# Fitting a nanobody to the helices of ENY2

This site on the transcription and mRNA export factor ENY2 mixes two kinds of chemistry. Its helices present leucine, isoleucine and methionine among lysines, arginines and a few aspartates, so a binder must cover greasy surface without stranding charges that would rather stay in water.

Nothing here comes from a binding experiment; every structure and outcome is computed.

The target sequence: MKNIFQVSKMNKDAQMRAAINQKLIETGERERLKELLRAKLIECGWKDQLKAHCKEVIKEKGLEHVTVDDLVAEITPKGRALVPDSVKKELLQRIRTFLAQHASL

The starting nanobody (VHH): QVQLQESGGGLVQPGGSLRLSCAASGFTLDDALMSWVRQAPGEGREWVSDIFSDGGIKFYADSVKGRFTIARDNVKNTLYLLMDSLKSDDTAVYYCARFDLLSILGGEGLAHWGQGTQVTVSS

Computed backbone of the complex, before any changes:
């Protein structure tokens, strides 16, 4: 649903996020960035590192005592921490290029 | 919630200096990828400088290298852009931005932005 509200002049962040997000969707750049992230995470072994962490949590708590919620709570912050700075830098480079190409944003 | 507020802009003569500040709330700067981005009237956005979460890696656009310095003060949770040897071409609104990897994964916008601060360099 397209959000066609008049955004107040004092909420510049919301205006810029909406405009950039819409352009990312329209151009397909959001999907390209998501695919790049997935590919880079596979390349650096992110999934295997996260699996190893899950095994540690299960070992520490015992299989009979581990719930799905326990695993999600442990995995989410660890997954963020395991994203390498090299991956973040490459994503940033793509975003720089995108912003330069779309001057109206 | 994440909020960014820029300040320190103004009118300055060519060759002058300014220090821009970006007060951050809702997150800590040492956990974040932070950027300064500027937009001149009728032009696209130009990425000026980045400082990465580890604090040691910085990027500068060729147009500002040697003249601008990005810095952060983790105690005040404030990002800075120190601008020296200002030129008329530096006239723009300067925005502070924070990048969040979750925004990419969740399909939201890639960054949070401040309100911007006007820098005008004129003789």
């Amino acid at each position: 649903m397209k959000n066609i509200f008049q955004v107040s002049k004092m909420n510049k962040d919301a205006q810029m996020r909406a405009a950039i997000n819409q352009k990312l969707i329209e151009t397909g750049e959001r999907e390209r960035l998501k695919e790049l992230l997935r590919a880079k995470l596979i390349e650096c072994g992110w999934k295997d590192q996260l699996k190893a962490h899950c095994k540690e949590v299960i070992k520490e708590k015992g299989l009979e005592h581990v719930t799905v919620d326990d695993l999600v709570a442990e995995i989410t912050p660890k997954g963020r921490a395991l994203v390498p700075d090299s991956v973040k830098k490459e994503l940033l480079q793509r975003i720089r290029t995108f912003l330069a190409q779309h001057a109206s944003l | 919630q994440v909020q960014l507020q820029e300040s320190g802009g103004g009118l300055v003569q060519p060759g002058g200096s300014l220090r821009l500040s970006c007060a951050a709330s809702g997150f800590t700067l040492d956990d974040a990828l932070m950027s300064w981005v500027r937009q001149a009237p009728g032009e696209g956005r130009e990425w000026v400088s980045d400082i990465f979460s580890d604090g040691g890696i910085k990027f500068y656009a060729d147009s500002v290298k040697g003249r601008f310095t990005i810095a952060r003060d983790n105690v005040k949770n404030t990002l800075y852009l120190l601008m020296d040897s200002l030129k008329s071409d530096d006239t723009a609104v300067y925005y502070c931005a924070r990048f969040d990897l979750l925004s990419i994964l969740g399909g939201e916008g890639l960054a949070h932005w401040g309100q911007g601060t006007q820098v005008t360099v004129s003789s």

Numbering runs sequentially along each chain and follows no antibody scheme. Each trial changes the binder, starting from the best design so far, which I call the baseline.

## CDR2 and the CDR3 leucines

We begin with I57T in CDR2, where the predicted interaction with the target is preserved. The isoleucine lies against target K89, while the smaller, more polar threonine finds no lasting partner. That contact seems to be worth little, but with nothing gained the baseline keeps I57.

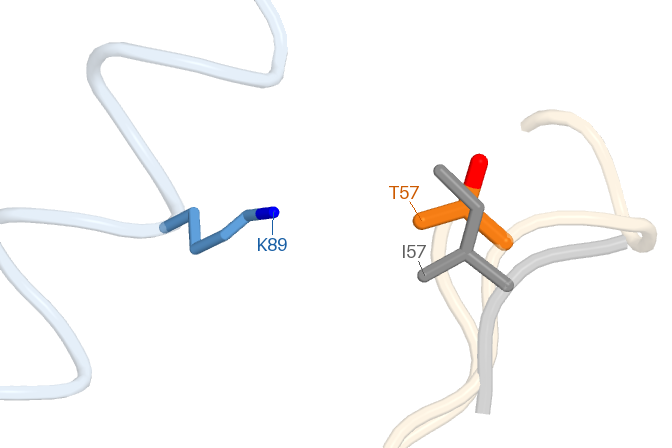
I57T beside target K89, with the old side chain in gray, the new one in orange and target residues in blue, as in all the close-ups. The close-ups each come from a single predicted structure, whose polar contacts are dashed; only those that persist from model to model count as bonds in the text.

For the variant combining D50R and S53D, predicted binding deteriorates. Binder D50 forms a salt bridge with target R96 and rests on L92, while binder S53 grazes target D85 and K88. The variant cannot be placed reliably. Both changes could bring like charges together, and this trial cannot divide the blame.

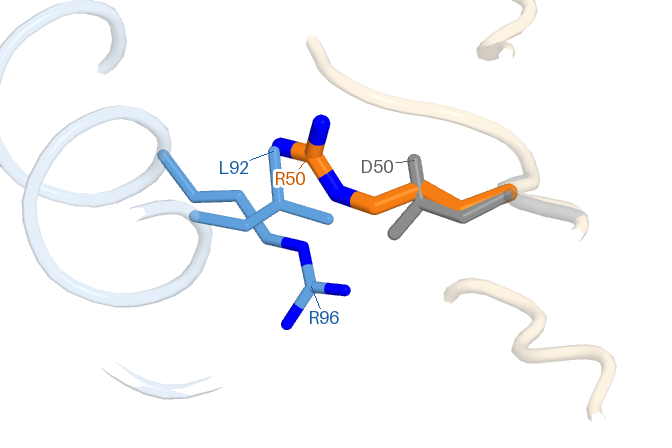
D50R with target L92 and R96, the variant laid onto the baseline's pose.

Applied to the baseline, L102M in CDR3 is computed to be neutral for binding. Methionine leans on target R80 as leucine does, so either flexible, nonpolar chain appears to serve. Binder Y95 picks up a hydrogen bond to target K12 without evident benefit, and the leucine stays.

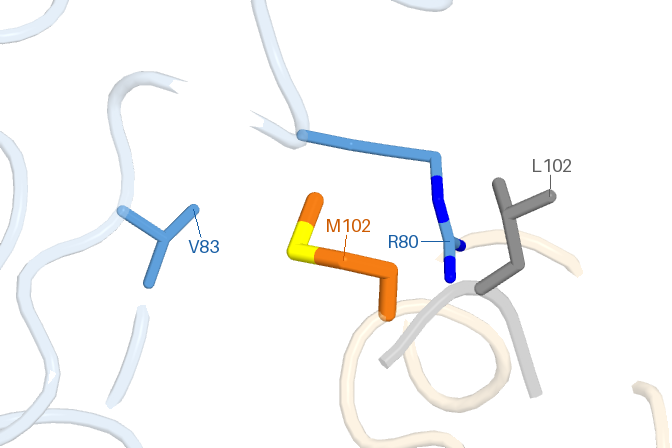
L102M next to target R80 and V83.

With S53D alone, the modelled interaction is weakened. Serine sits at the edge of target D85 and K88, and the aspartate variant has no trustworthy pose. I suspect that repulsion from D85 outweighs any attraction to K88. This change could therefore account for at least part of the earlier pair's loss.

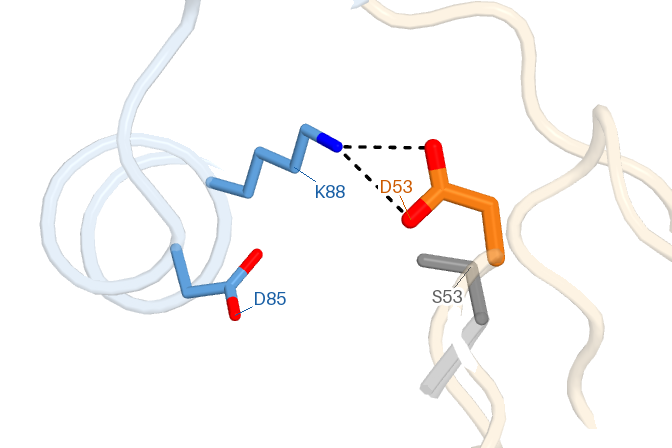
S53D near target D85 and K88.

For F52Y, binding is expected to persist about unchanged. Phenylalanine covers target K89 and L92, whereas tyrosine meets D85, K88 and K89, a more polar patch that may suit its hydroxyl. Binder Y95 also slips off target M16. Either ring seems acceptable, and the baseline retains F52.

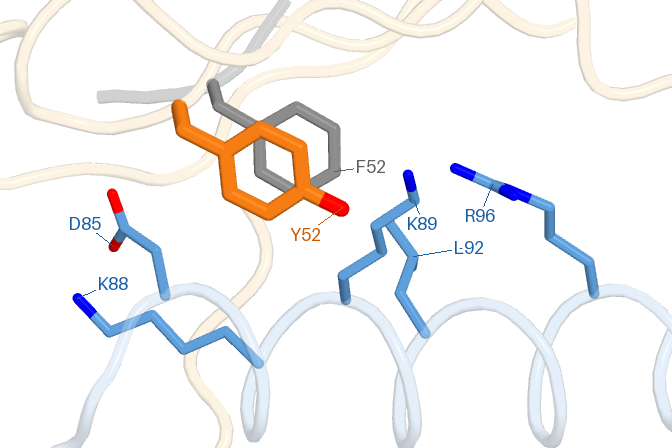
F52Y among target D85, K88, K89, L92 and R96.

Together, D50K and L101F are predicted to disfavor binding. Lysine replaces the acid that pairs with target R96, and phenylalanine puts a rigid ring where leucine meets target L91. Charge repulsion would fit both basic replacements at binder position 50, but neither is tried alone, and without a dependable pose I cannot exclude crowding by the ring.

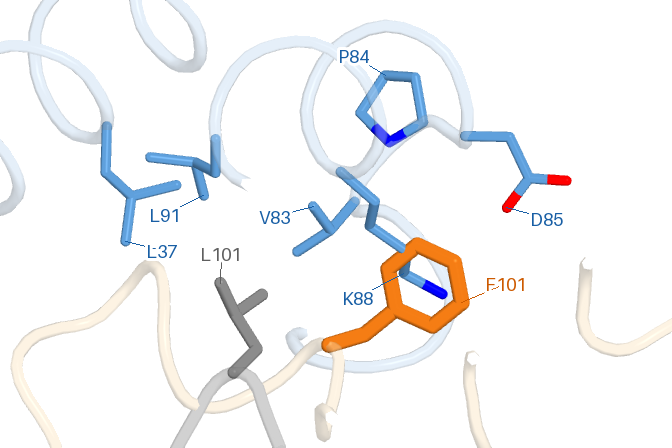
L101F with target L37, V83, P84, D85, K88 and L91, the variant laid onto the baseline's pose.

## The polar rim and the nonpolar face under CDR3

In the variant carrying D54E and E108G, the predicted interaction is strengthened. Binder D54 holds its negative charge close to target D85, which the longer glutamate only brushes. At binder position 108, glutamate and glycine alike hardly reach target N21. Elsewhere, binder R45 moves from target L105 to L99, making a backbone hydrogen bond there, and binder D50 leaves target L92.

Relief of repulsion is a plausible reason, as is the loss of a charge and the added backbone freedom in CDR3. Neither change can claim the credit alone, and both enter the baseline.

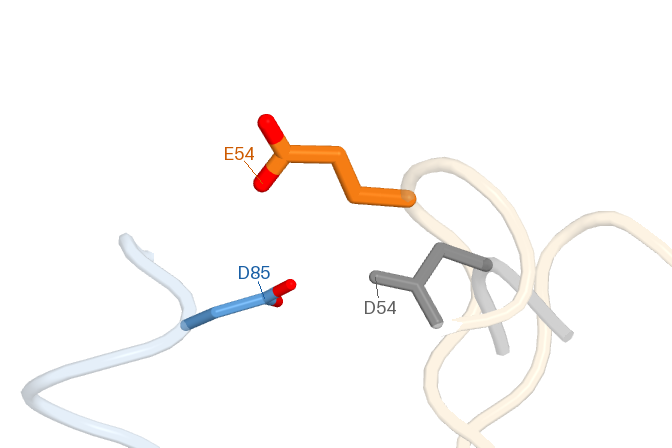
D54E beside target D85.

For F99L with A111L, computed binding deteriorates. Leucine at binder position 99 keeps the ring's contact with target L92 and adds I95. At binder position 111, alanine skims target D13 and R17, and leucine merely skims R17, I95 and L99. Binder Q39 loses its hydrogen bonds to the backbone of target A103 and L105. The local contacts do not explain the loss, though the missing ring or the altered framework contacts may.

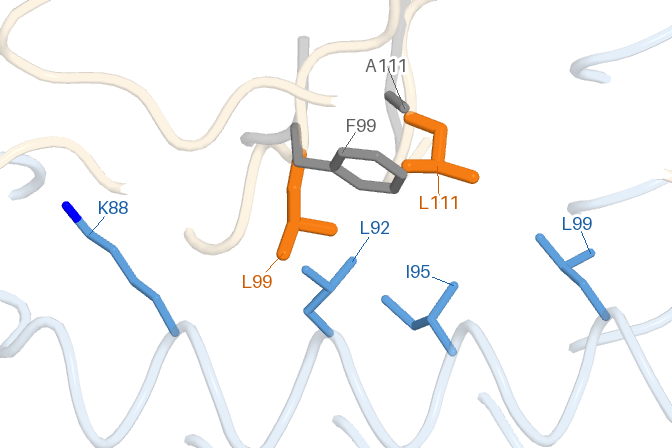
F99L and A111L with target K88, L92, I95 and L99.

Trimming a single carbon with I104V disfavors binding in the model. Isoleucine spans target L33 and K34, while valine reaches only L33. The two are similar in chemistry and branching, so reach is the likely issue: the hydrocarbon stem of a lysine is useful packing surface if a side chain can get to it.

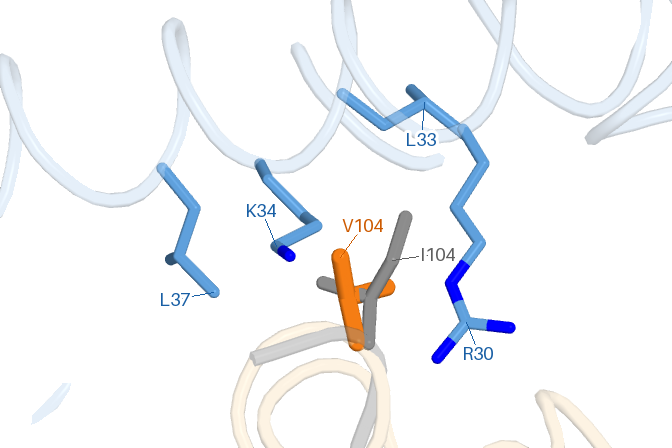
I104V against target R30, L33, K34 and L37.

In the A111F variant, the computed interaction is strengthened. Alanine scarcely meets target D13 and R17, but phenylalanine settles onto target L92 and I95. Around it, binder L33 gains target K88, binder R45 shifts toward target M16 and L105, and binder Q39 gives up its hydrogen bonds to the target's tail. The ring probably covers nonpolar surface that alanine leaves unused, and F111 joins the baseline.

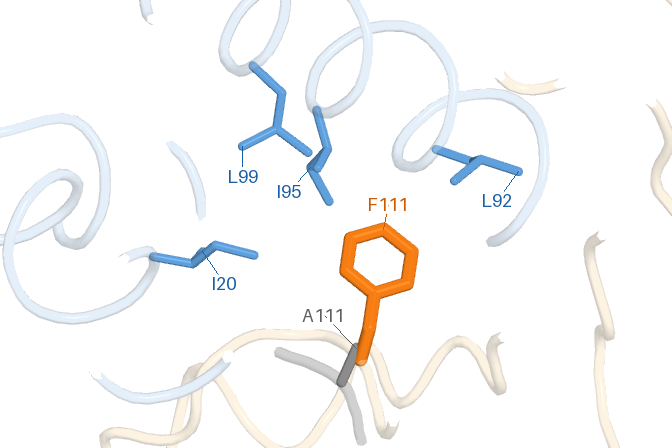
A111F with target I20, L92, I95 and L99.

## Side chains along the target helices

For F52I with L110I, predicted binding deteriorates. Binder position 52 trades target D85 and K89 for K88, K89 and L92, while binder position 110 keeps target L24 but loses I95. Binder F99 also comes away from target K88. Either the loss of a flat ring or the shifted branch point at 110 could be responsible.

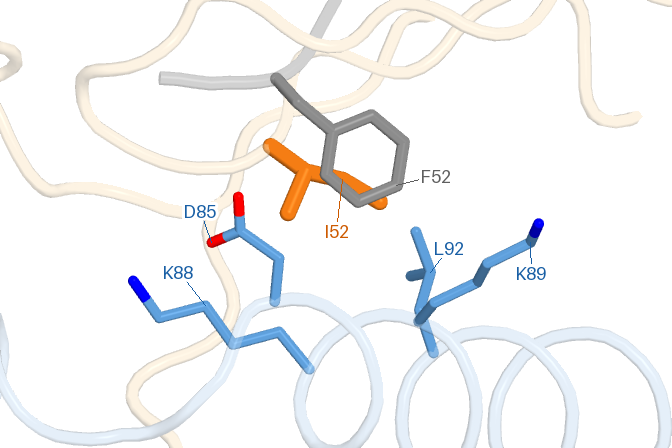
F52I with target D85, K88, K89 and L92.

On its own, F52L is predicted to disfavor binding strongly. The phenylalanine lies across target D85 and K89, and with leucine no convincing arrangement emerges. Since tyrosine is tolerated in the starting design, I infer that this position needs a broad aromatic face, which hydrophobicity alone cannot replace.

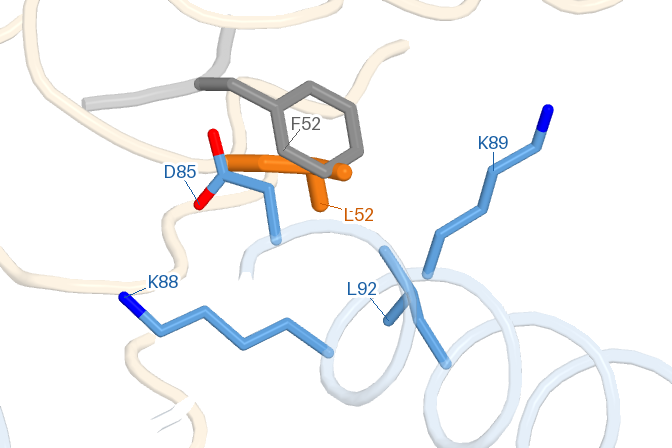
F52L near target D85, K88, K89 and L92.

When F52L is combined with F111L, the modelled interaction is greatly weakened. Binder L52 makes only glancing contact with target D85, K88 and L92. Binder L111 leaves target L92 and I95 for I20, with a backbone hydrogen bond to N21. These new contacts bring no rescue, but F52L is so costly alone that the share due to F111L is unclear.

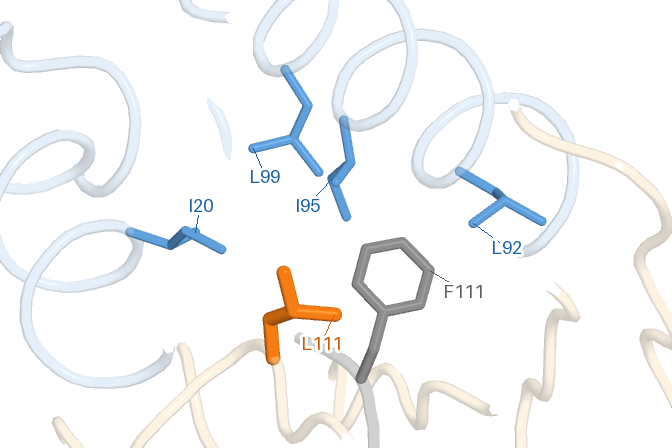
F111L with target I20, L92, I95 and L99.

For F99V, binding is expected to deteriorate. In this baseline the ring bridges target K88, L92 and I95, and valine holds only L92. Nearby, binder L101 loses target L37, and binder I104 loses its backbone hydrogen bond to target R30. The ring may both cover the helix and brace CDR3, a reading consistent with the earlier pair containing F99L.

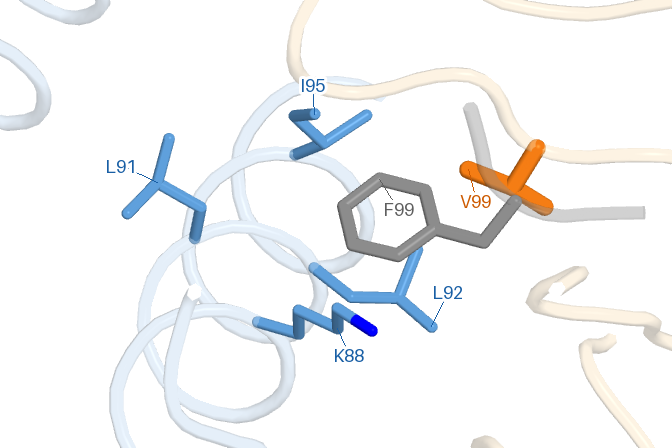
F99V against target K88, L91, L92 and I95.

Removing a side chain with I104G disfavors predicted binding. Isoleucine nestles among target R30, L33 and K34, with a backbone hydrogen bond to R30, and glycine holds on to none of them. The binder's L105 takes over target L33 and K34, apparently without making up the difference. As with valine, a smaller residue seems to underfill this spot.

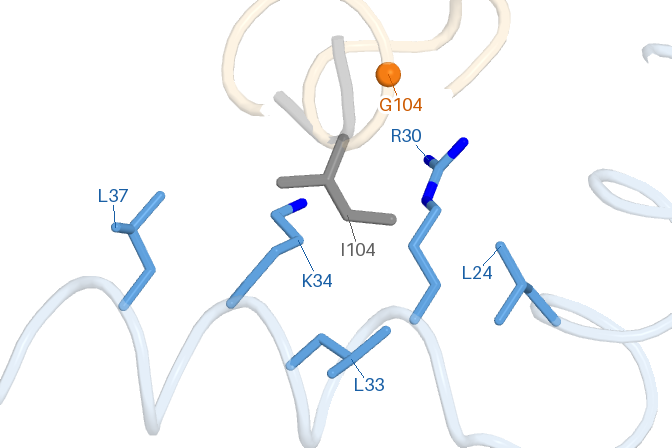
I104G with target L24, R30, L33, K34 and L37.

## CDR1 and its surroundings

In the A32Y variant, the predicted interaction is strengthened. Alanine has no steady partner, whereas tyrosine both lies against target R80 and hydrogen-bonds to it. Tyrosine suits an arginine, offering a flat surface along with a polar tip, and this probably drives the gain. Among other shifts, binder W47 gains target L92, and binder R98 no longer sits near the like charge of target R80. Y32 is carried into the baseline.

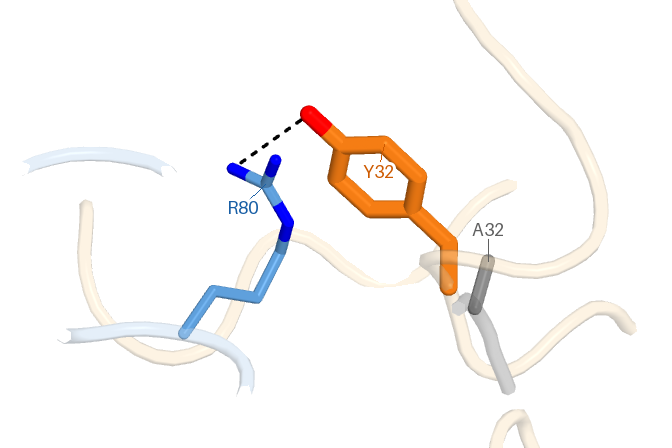
A32Y beside target R80.

For L33F, at the neighboring binder position, computed binding deteriorates sharply. Both side chains rest on target L92, and the other differences look modest, such as binder L102 moving from target V83 to G79. The contacts do not explain so large a loss, though the ring may be too bulky for its surroundings.

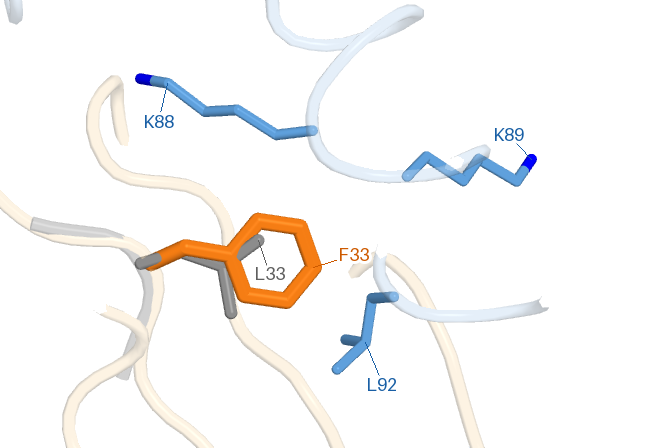
L33F with target K88, K89 and L92.

Applied to the present baseline, I57T is again neutral for predicted binding. Isoleucine now just brushes target D85, threonine makes no lasting contact, and binder F52 picks up target K88. The same result in two backgrounds suggests a peripheral position, and I57 stays.

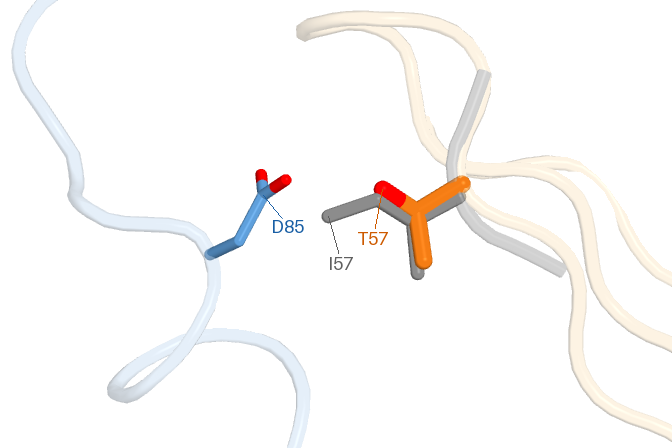
I57T near target D85.

With L33V and F111V together, the modelled interaction is weakened. Binder V33 still meets target L92, but binder V111 gives up L92 and I95 and only grazes target D13 and R17, much as alanine does. Binder W47 also loses target L92. The missing ring is my main suspect, although L33V is never tested alone.

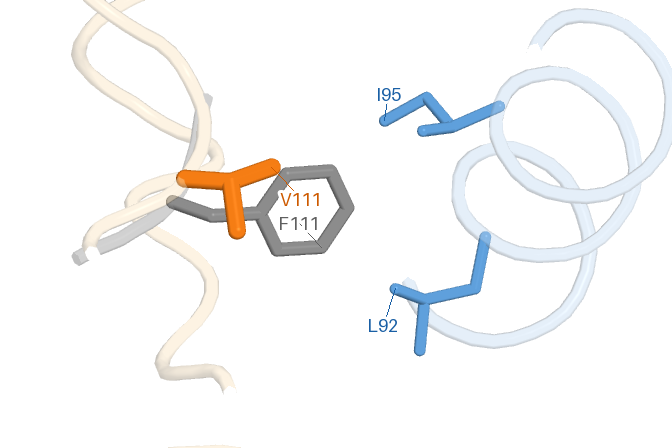
F111V with target L92 and I95.

## The interface as a whole

The best design carries A32Y, D54E, E108G and A111F. It is predicted to bind far better than the starting nanobody, and its interface is modelled with confidence.

Its sequence: QVQLQESGGGLVQPGGSLRLSCAASGFTLDDYLMSWVRQAPGEGREWVSDIFSEGGIKFYADSVKGRFTIARDNVKNTLYLLMDSLKSDDTAVYYCARFDLLSILGGGGLFHWGQGTQVTVSS

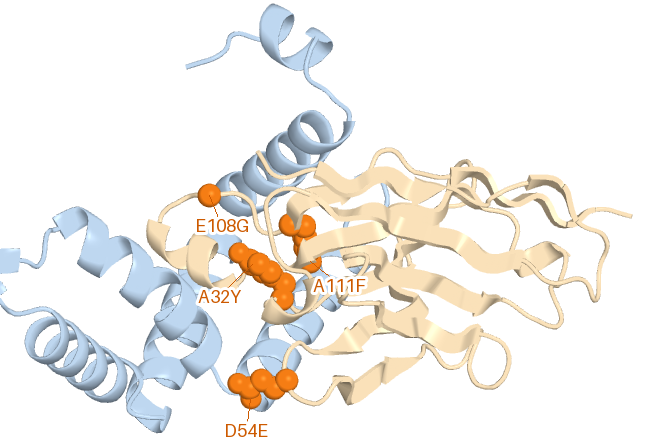
The whole final complex, with the target in pale blue, the binder in pale orange and the side chains that differ from the start as orange spheres.

The predictions favor broad aromatic coverage of the target helix running from D85 through L99. Binder F99 and F111 share target L92 and I95, while binder position 52 needs a ring against target D85 and K89. Every variant that swaps one of these rings for an aliphatic side chain fares worse. At binder position 32, the favored residue is tyrosine, which offers target R80 both packing and a hydrogen bond.

Elsewhere the models prefer aliphatic residues of the right size. Binder position 104 needs the reach of isoleucine to meet target L33 and K34, and binder position 33 does far better with leucine than with phenylalanine. There is more freedom at binder positions 57 and 102, which tolerate threonine and methionine respectively. The binder's framework also takes part, with W47 on target L92, R96 and L99, and R45, Y95 and W113 around target M16, though no trial changes those positions.

Among the polar residues, the predictions favor keeping binder D50 opposite target R96 and retaining binder E54 with G108, although both conclusions rest on paired changes. They argue against an aspartate at binder position 53 near target D85, probably against a positive charge at 50, and against shrinking the side chains at 52, 99, 104 and 111.